# A minibinder against the Rhizobium LprI domain

An aspartate near the C-terminus marked one end of an acidic site on the target, a lysozyme inhibitor LprI N-terminal domain-containing protein from Rhizobium. The binder was a helical minibinder of 90 residues. Nothing was tested at the bench: all structures and effects on binding came from a model.

Target: MNYLRGGALFTLAVLLSSFFTSTGHVKAAGFDCRYAKSHVEKLICANPELSRFDSQLKDLFVTVQNETSGHDGETGALIDPIGDEQRQWRETVRDRCPDVSCLRKAYTARIREVKEKWSDSLQ

Starting binder: MTLEEMRREAEAIAELLERYQTGISKLTPEEVEERLEEFERKQGFLRAARAAGQGGTPEQEALRAAVRRAIRLNIGYKIRLEEARKRLAQ

Predicted starting complex, target first:
């Protein structure tokens, strides 16, 4: 009796628990926090809201980059406009923030900007 | 416009843009700007056609597929035009 109910119920619970075990700690942010070196990266990794924003921005970035990067058909040169924008934003906005309040504003503004400018690539 | 007319127009846009994949280097700065304005008009149409194609009928699905392809090509062409504009501004 317990064997029939216990087997099915516990098997599902154990399997579900095993499947819900995280594969790593990097899902909190869009980069691997084990390698966070800068003050800014450490602030992002220590703050769950900032980590969530970073992951959200990463997901938007990858979606847009997949739709927009490529090679010039005549010259063969790599064209990656959102990659260029993200590098510039990181260097000139994100990495210049002194604290969490600045980072929150920087991320929320950048996420809105990507959604607005690149909306056709996100549809 | 009917859904079929919109689908044919989206397909025509995509076919034109496939032919446009070369020749950008021969454009003058004025021609680049004209093509960027042309992009905006095409994109306006494609967004309207995407909205009109919402639904589950085979005709609506065919329209959405044609529009999706045309949007992808139109954005790719715009990006190449913008890169050419930067080079011409040197």
């Amino acid at each position: 009796m317990n064997y029939l109910r216990g087997g099915a119920l516990f098997t599902l619970a154990v399997l579900l628990s095993s499947f819900f075990t995280s594969t790593g700690h990097v899902k909190a942010a869009g980069f691997d926090c084990r390698y966070a070196k800068s003050h800014v990266e450490k602030l992002i990794c220590a703050n769950p809201e900032l980590s969530r924003f970073d992951s959200q921005l990463k997901d938007l970035f990858v979606t847009v980059q997949n739709e927009t990067s490529g090679h010039d058909g005549e010259t063969g040169a790599l064209i990656d406009p959102i990659g260029d924008e993200q590098r510039q934003w990181r260097e000139t906005v994100r990495d210049r923030c002194p604290d969490v309040s600045c980072l929150r504003k920087a991320y929320t503004a950048r996420i809105r900007e990507v959604k607005e400018k690149w909306s056709d690539s996100l549809q | 416009m009917t859904l079929e007319e919109m689908r044919r127009e989206a397909e025509a846009i995509a076919e034109l843009l496939e032919r446009y994949q070369t020749g950008i280097s021969k454009l003058t700065p004025e021609e680049v700007e004209e093509r960027l304005e042309e992009f905006e008009r095409k994109q306006g149409f494609l967004r309207a056609a995407r909205a009109a194609g919402q639904g589950g009928t085979p005709e609506q699905e065919a329209l959405r597929a044609a529009v999706r392809r045309a949007i992808r090509l139109n954005i790719g062409y715009k990006i190449r035009l913008e890169e050419a504009r930067k080079r011409l501004a040197q």

At the start, Q43, R47 and R50 on the binder's second helix met that aspartate, D120. On its third helix, R72 paired with target E67, while I79 and R80 lay against target P81 and I79, respectively. The backbone of binder loop residues G23 and I24 hydrogen-bonded to target E74. All substitutions below were in the binder, each design being built on the running best and compared with it.

## Around target D120

The first design combined I75N and R80W on the third helix. I75 had grazed target T68, D120 and S121, and R80 had rested on target I79. Once these were introduced, the binder became a weaker one by prediction, with no reliable placement. A polar residue at 75 or a bulky ring at 80 may have fitted poorly.

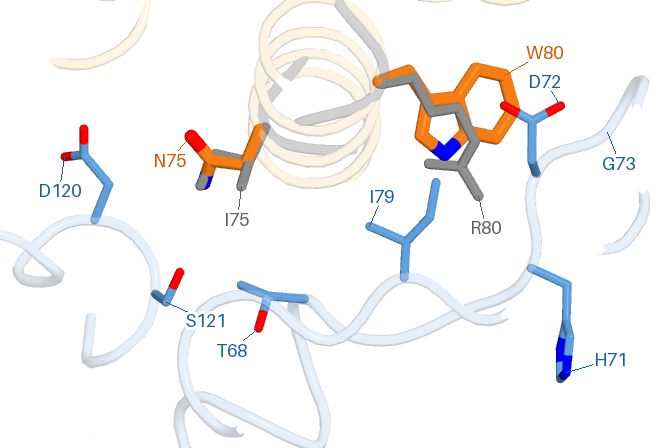
R80W and I75N overlaid on the earlier pose near target T68, I79 and D120, with old side chains gray, new ones orange and target residues blue. Only one of the repeated predictions is pictured each time, with dashes for its possible hydrogen bonds; the text goes by what most predictions agree on, which may be fewer bonds.

Next came R47Q and I71P. R47 had formed a salt bridge with target D120, which third-helix I71 only brushed. With both in place, the binder was predicted to underperform the running best. Its pose was uncertain. Glutamine removed a charge and proline tends to disrupt helices, so either could have been responsible.

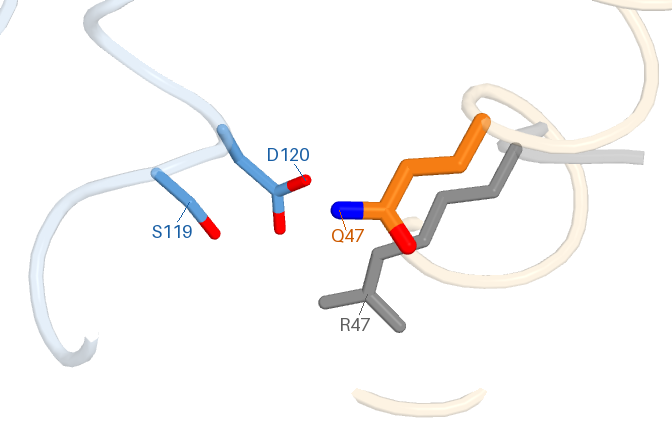
R47Q overlaid on the earlier pose beside target S119 and D120.

R50I and I75L replaced an arginine that paired with target D120 and lay against Q123, and the isoleucine at the edge of D120. In silico, they lowered affinity. No dependable pose emerged, and the missing charge seemed a likelier cause than the exchange of similar hydrophobic residues.

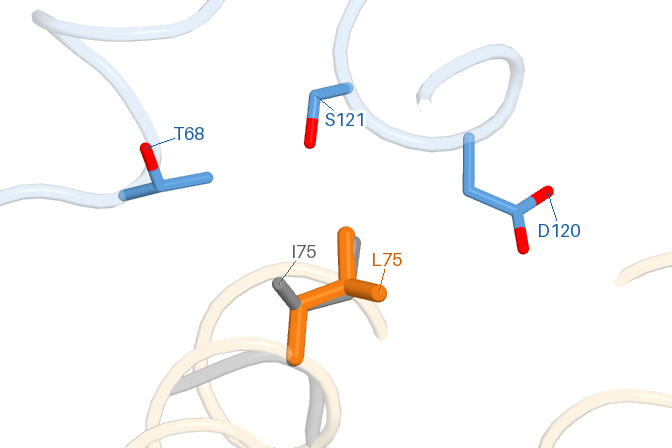
I75L overlaid on the earlier pose near target T68, D120 and S121.

## The binder loop and the target's strands

I24L and S25R altered the loop, where I24 had made a backbone hydrogen bond to target E74 and S25 had scarcely reached it. Binding was evaluated for the pair, which neither helped nor hurt in the model. R25 formed salt bridges with target D72 and E74, but L24 lost the backbone bond, perhaps cancelling the gain. Neither was kept.

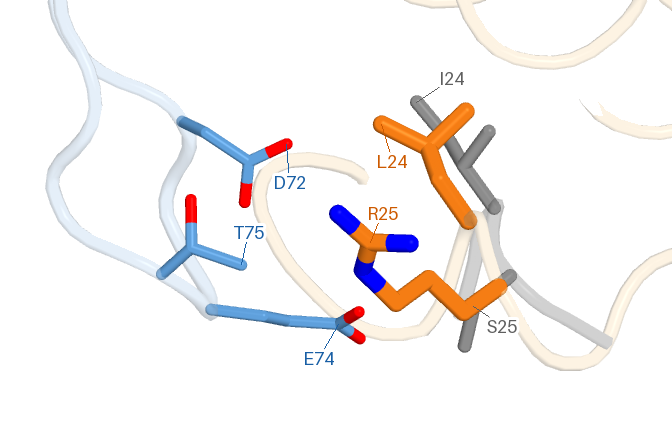
S25R and I24L beside target D72, E74 and T75.

E83L and A84R changed third-helix residues with no lasting target contact. What they did was boost predicted binding, and both were carried forward. L83 settled against target I79, binder R80 gained a salt bridge to target D72, and R84 stayed clear of the target. Trading a carboxylate near an acidic surface for a hydrophobic contact was a plausible explanation, though the added positive charge may have contributed.

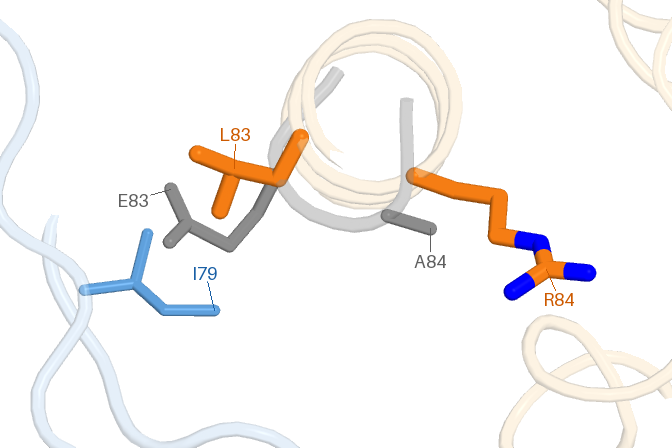
E83L and A84R with target I79.

Y20R in the loop and G76F in the third helix also replaced residues without a stable contact. The pair was likely, by computation, to be highly beneficial, and this design became the running best. F76 covered target G70, H71 and I79, while R20 made no lasting contact. Binder R72 lay against target E67, and R80 gained a salt bridge to target E74. The ring probably filled space left by glycine and steadied the helix, but it was never tested alone.

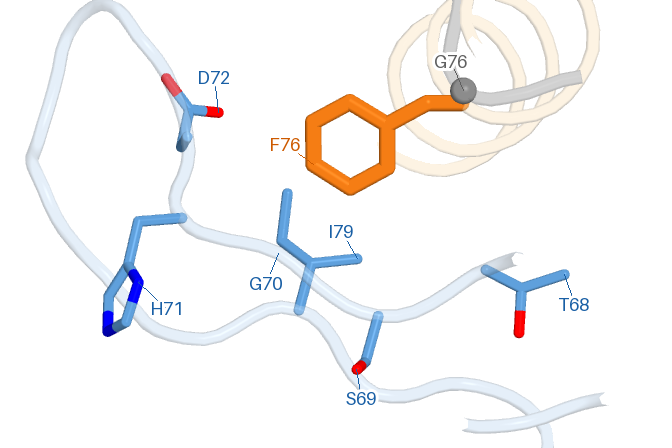
G76F against target G70, H71, D72 and I79.

## The acidic contacts and their neighbors

S25K was paired with R72A. S25 by now hydrogen-bonded to target E74 through backbone and side chain, and R72 held its salt bridge to target E67. Once these were introduced, the modelled binder became much weaker. K25 kept the backbone bond and leaned on E74, but A72 hardly reached E67. Since a long cation had been tolerated at 25, the lost salt bridge was the stronger suspect.

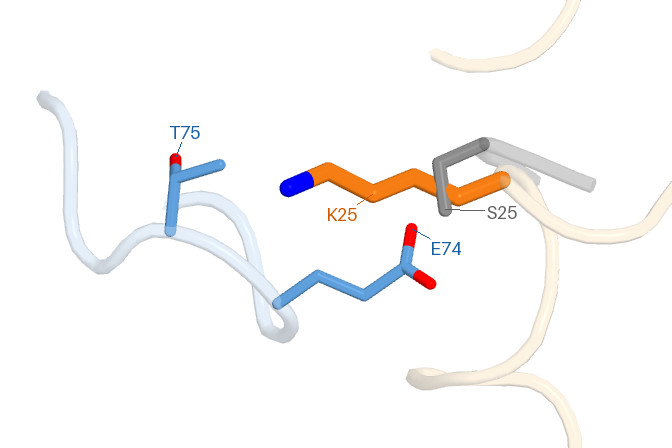
S25K beside target E74 and T75.

Q43M and G44A lay on the second helix. Q43 had rested on target D120 and hydrogen-bonded to it, while G44 had no regular partner. With both in place, the binder matched the running best in predicted binding, and was not kept. M43 still lay against D120 and A44 added no contact. The hydrogen bond thus seemed dispensable, unless alanine's helix preference offset its loss.

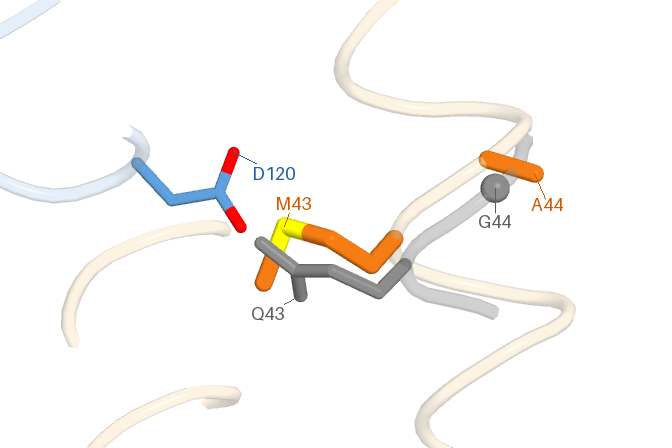
Q43M and G44A near target D120.

Q43R and R50Q moved a positive charge along that helix. Both old residues had engaged target D120, with R50 also bonding to its backbone and touching Q123. In silico, the exchange lowered affinity. R43 formed a salt bridge with D120 and binder I79 reached target T68, but Q50 lost hold of the target. An arginine at 43 apparently could not replace the one at 50.

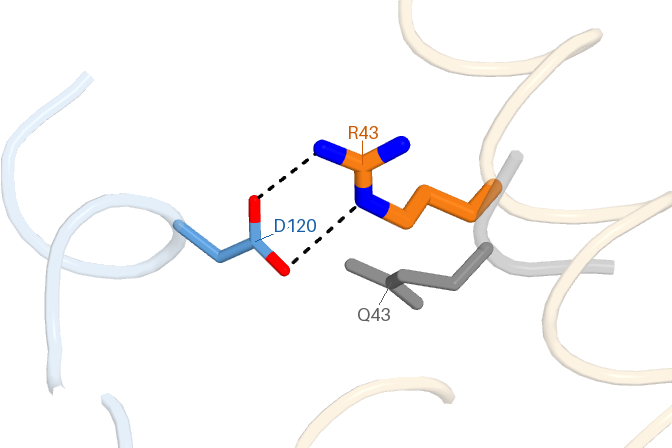
Q43R beside target D120.

S25H and I79M changed the serine bonded to target E74 and the third-helix isoleucine resting on target P81 and W118. Binding was evaluated computationally, and the pair hurt it badly. H25 retained a hydrogen bond to E74 but lost the backbone one. M79 kept its partners and added target T68, and binder R80 came against target D72. Those contacts did not readily explain so large a drop.

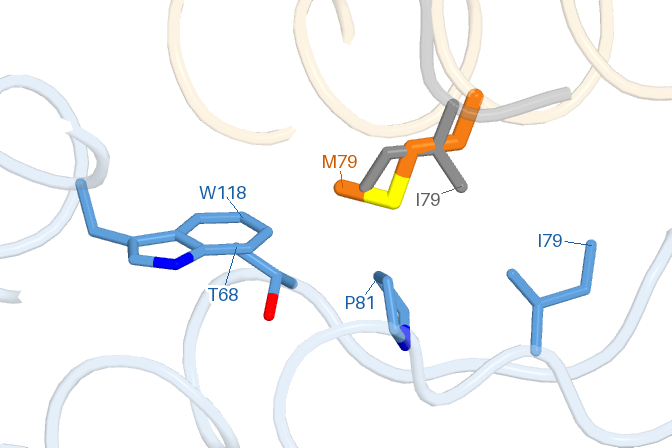
I79M among target T68, I79, P81 and W118.

R47K and R50Q replaced both arginines paired with target D120. What they did was sharply reduce predicted binding. K47 kept a salt bridge, but Q50 only skimmed target Q123. Binder Q43 lost its hydrogen bond and R72 let go of target E67, although binder I79 gained target T68. Weakening this cluster seemed to unsettle distant contacts too.

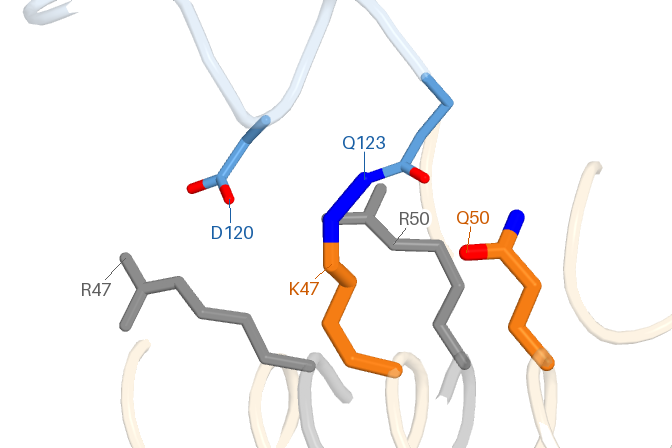
R50Q and R47K near target D120 and Q123.

## The third helix and its flanks

Y77R and L83I changed a tyrosine with no persistent contact and the leucine on target I79. Relative to the running best, they were likely beneficial in the model, and both were carried forward. I83 stayed on target I79, R77 found no partner, and binder R80 now also lay against target D72. A subtly better fit or more positive charge near an acidic site could have accounted for the gain.

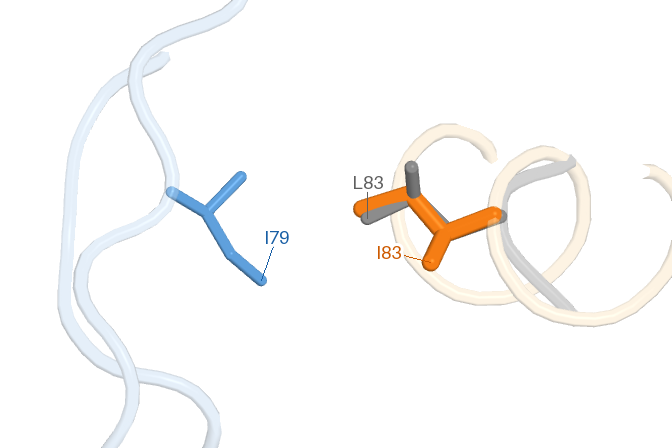
L83I against target I79.

Q43H and R80Y followed. Q43 had hydrogen-bonded to target D120, and R80 had lain across target D72 and I79, with salt bridges to D72 and E74. Once these were introduced, the binder was predicted to be far weaker. It could not be placed reliably. Tyrosine could not supply arginine's charge, and histidine may have suited position 43 poorly.

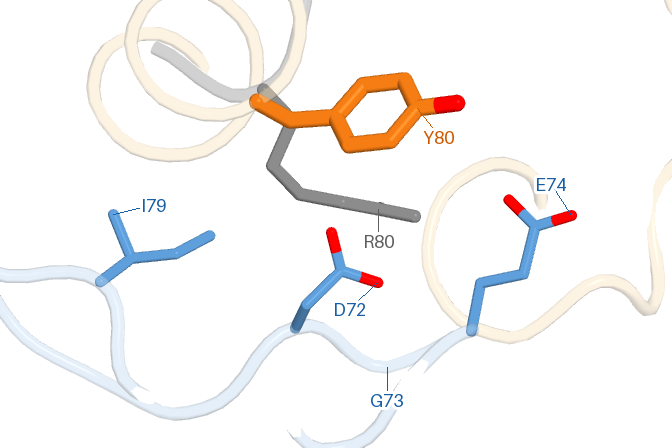
R80Y overlaid on the earlier pose near target D72, E74 and I79.

R72Q and I83E replaced the partners of target E67 and I79, respectively. With these in place, the binder was expected to underperform the running best by a wide margin. Q72 still touched E67 but without a salt bridge, and E83 made only glancing contact with target I79. Both changes also made the binder more negative, probably a liability here.

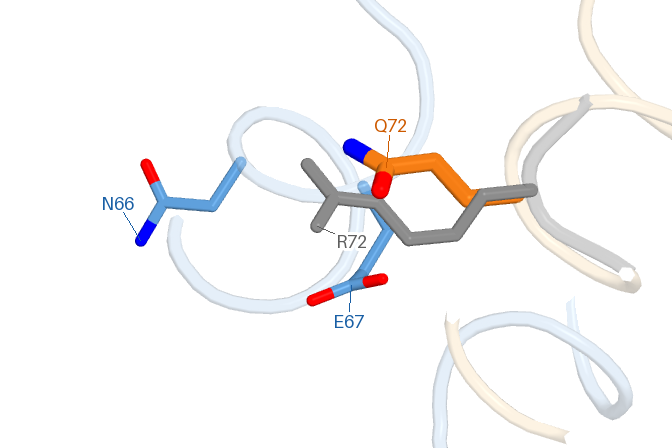
R72Q beside target N66 and E67.

G23V and R47M changed the loop glycine whose backbone bonded to target E74, and an arginine paired with target D120. In silico, they lowered affinity greatly, leaving no trustworthy pose. Valine may have distorted a loop that needed glycine's backbone freedom, and methionine offered arginine's length without its charge.

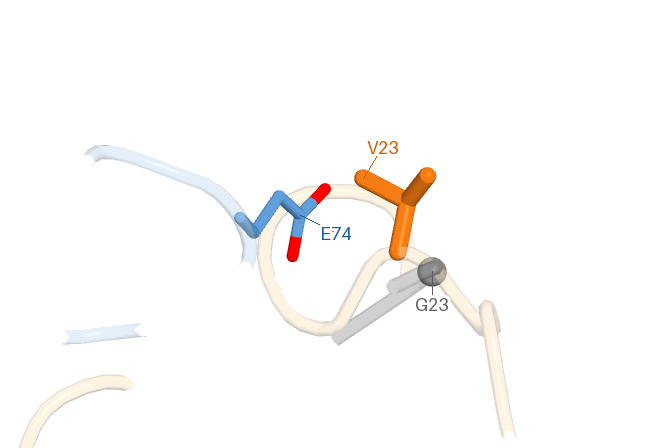
G23V overlaid on the earlier pose beside target E74.

R68H and R72M replaced third-helix arginines that by then both formed salt bridges with target E67. Binding was evaluated for the pair, which hurt it severely in the prediction. H68 was nearly out of reach, M72 merely rested on E67, and binder I71 lost contact with target D120. Touching the glutamate was apparently no substitute for balancing its charge.

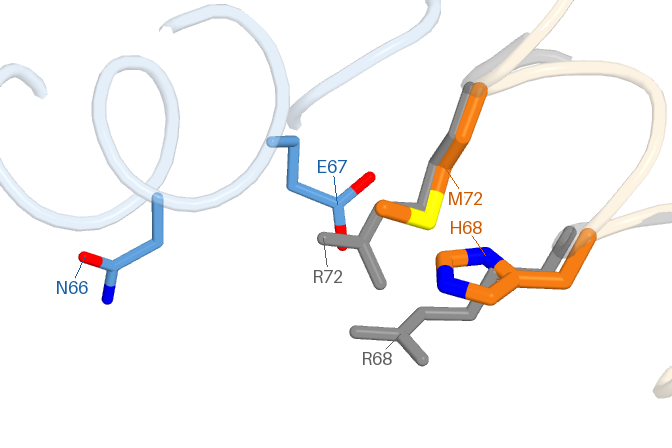
R72M and R68H near target N66 and E67.

Q43K and F76Y altered the glutamine on target D120 and the ring lying over target G70, H71, D72 and I79. What they did was greatly reduce computed binding. The pose was unreliable. Tyrosine's hydroxyl may have lacked room against the strands, though the lysine could not be ruled out.

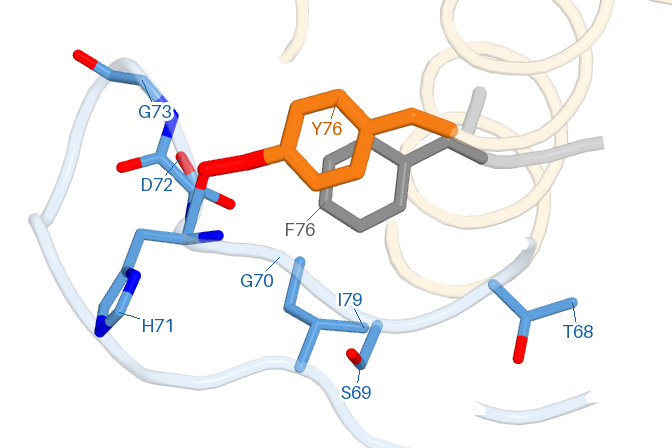
F76Y near target G70, H71, D72 and I79.

Q43N and R47K shortened side chains that had rested on target D120, one with a hydrogen bond and one with a salt bridge. They were likely, according to the model, to be very detrimental. No pose was well supported. Both kept their general chemistry, which suggested that reach and geometry mattered too.

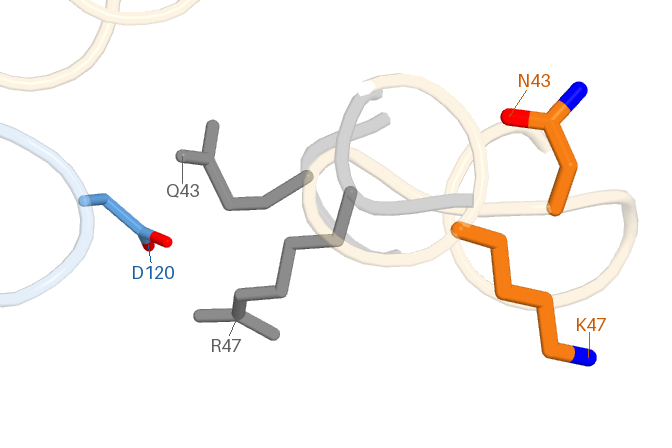
Q43N and R47K overlaid on the earlier pose beside target D120.

R68M and I79V replaced an arginine paired with target E67 and the isoleucine on target P81 and W118. Once these were introduced, the predicted binder became much weaker. M68 scarcely met E67. V79 touched target T68 and P81 but lost W118, and binder I83 came off target I79. Lost charge and looser packing may both have contributed.

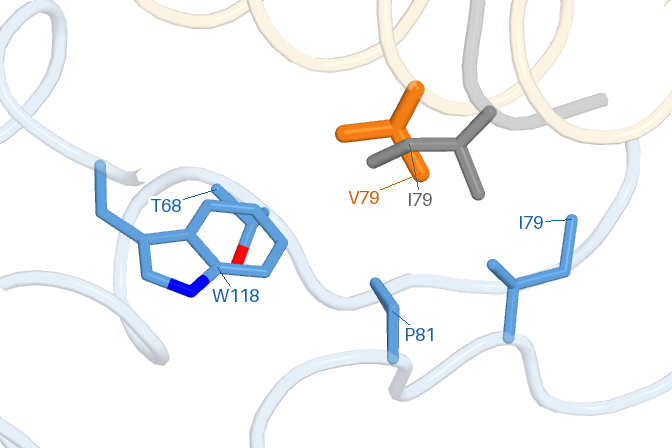
I79V among target T68, I79, P81 and W118.

## What the site favored

The overall best was the design that introduced Y77R and L83I. It carried Y20R, G76F, Y77R, E83I and A84R relative to the start, with far better predicted binding and a confidently modelled interface.

Final binder: MTLEEMRREAEAIAELLERRQTGISKLTPEEVEERLEEFERKQGFLRAARAAGQGGTPEQEALRAAVRRAIRLNIFRKIRLEIRRKRLAQ

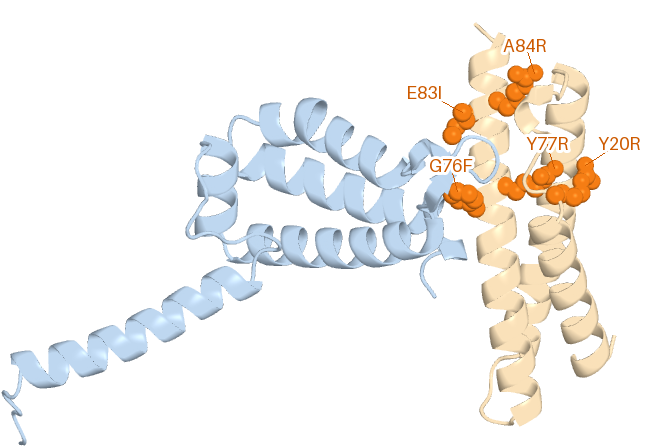
The final complex, with the target pale blue, the binder pale orange and side chains differing from the start as orange spheres.

The predictions favored arginines facing the target's carboxylates: binder R47 and R50 at D120, R68 and R72 at E67, and R80 at D72 and E74. Every design that replaced one fared worse, even with lysine, although substitutions always came in pairs. Binder Q43 supported the D120 cluster, with methionine tolerated there, and the loop from G23 to S25 held target E74 largely through backbone hydrogen bonds.

Among these charges, the predictions favored a closely fitted hydrophobic strip on the third helix: phenylalanine at 76 over the target's strands, isoleucine at 79 on target P81 and W118, and isoleucine or leucine at 83 on target I79, with binder I71 and I75 beside target D120. Every improvement also added an arginine outside the contact surface, so overall positive charge may have helped. The changes to avoid, on these predictions, were losing a contacting arginine, putting an acid at 83, resizing the residues at 76 or 79, and constraining the backbone with valine at 23 or proline at 71.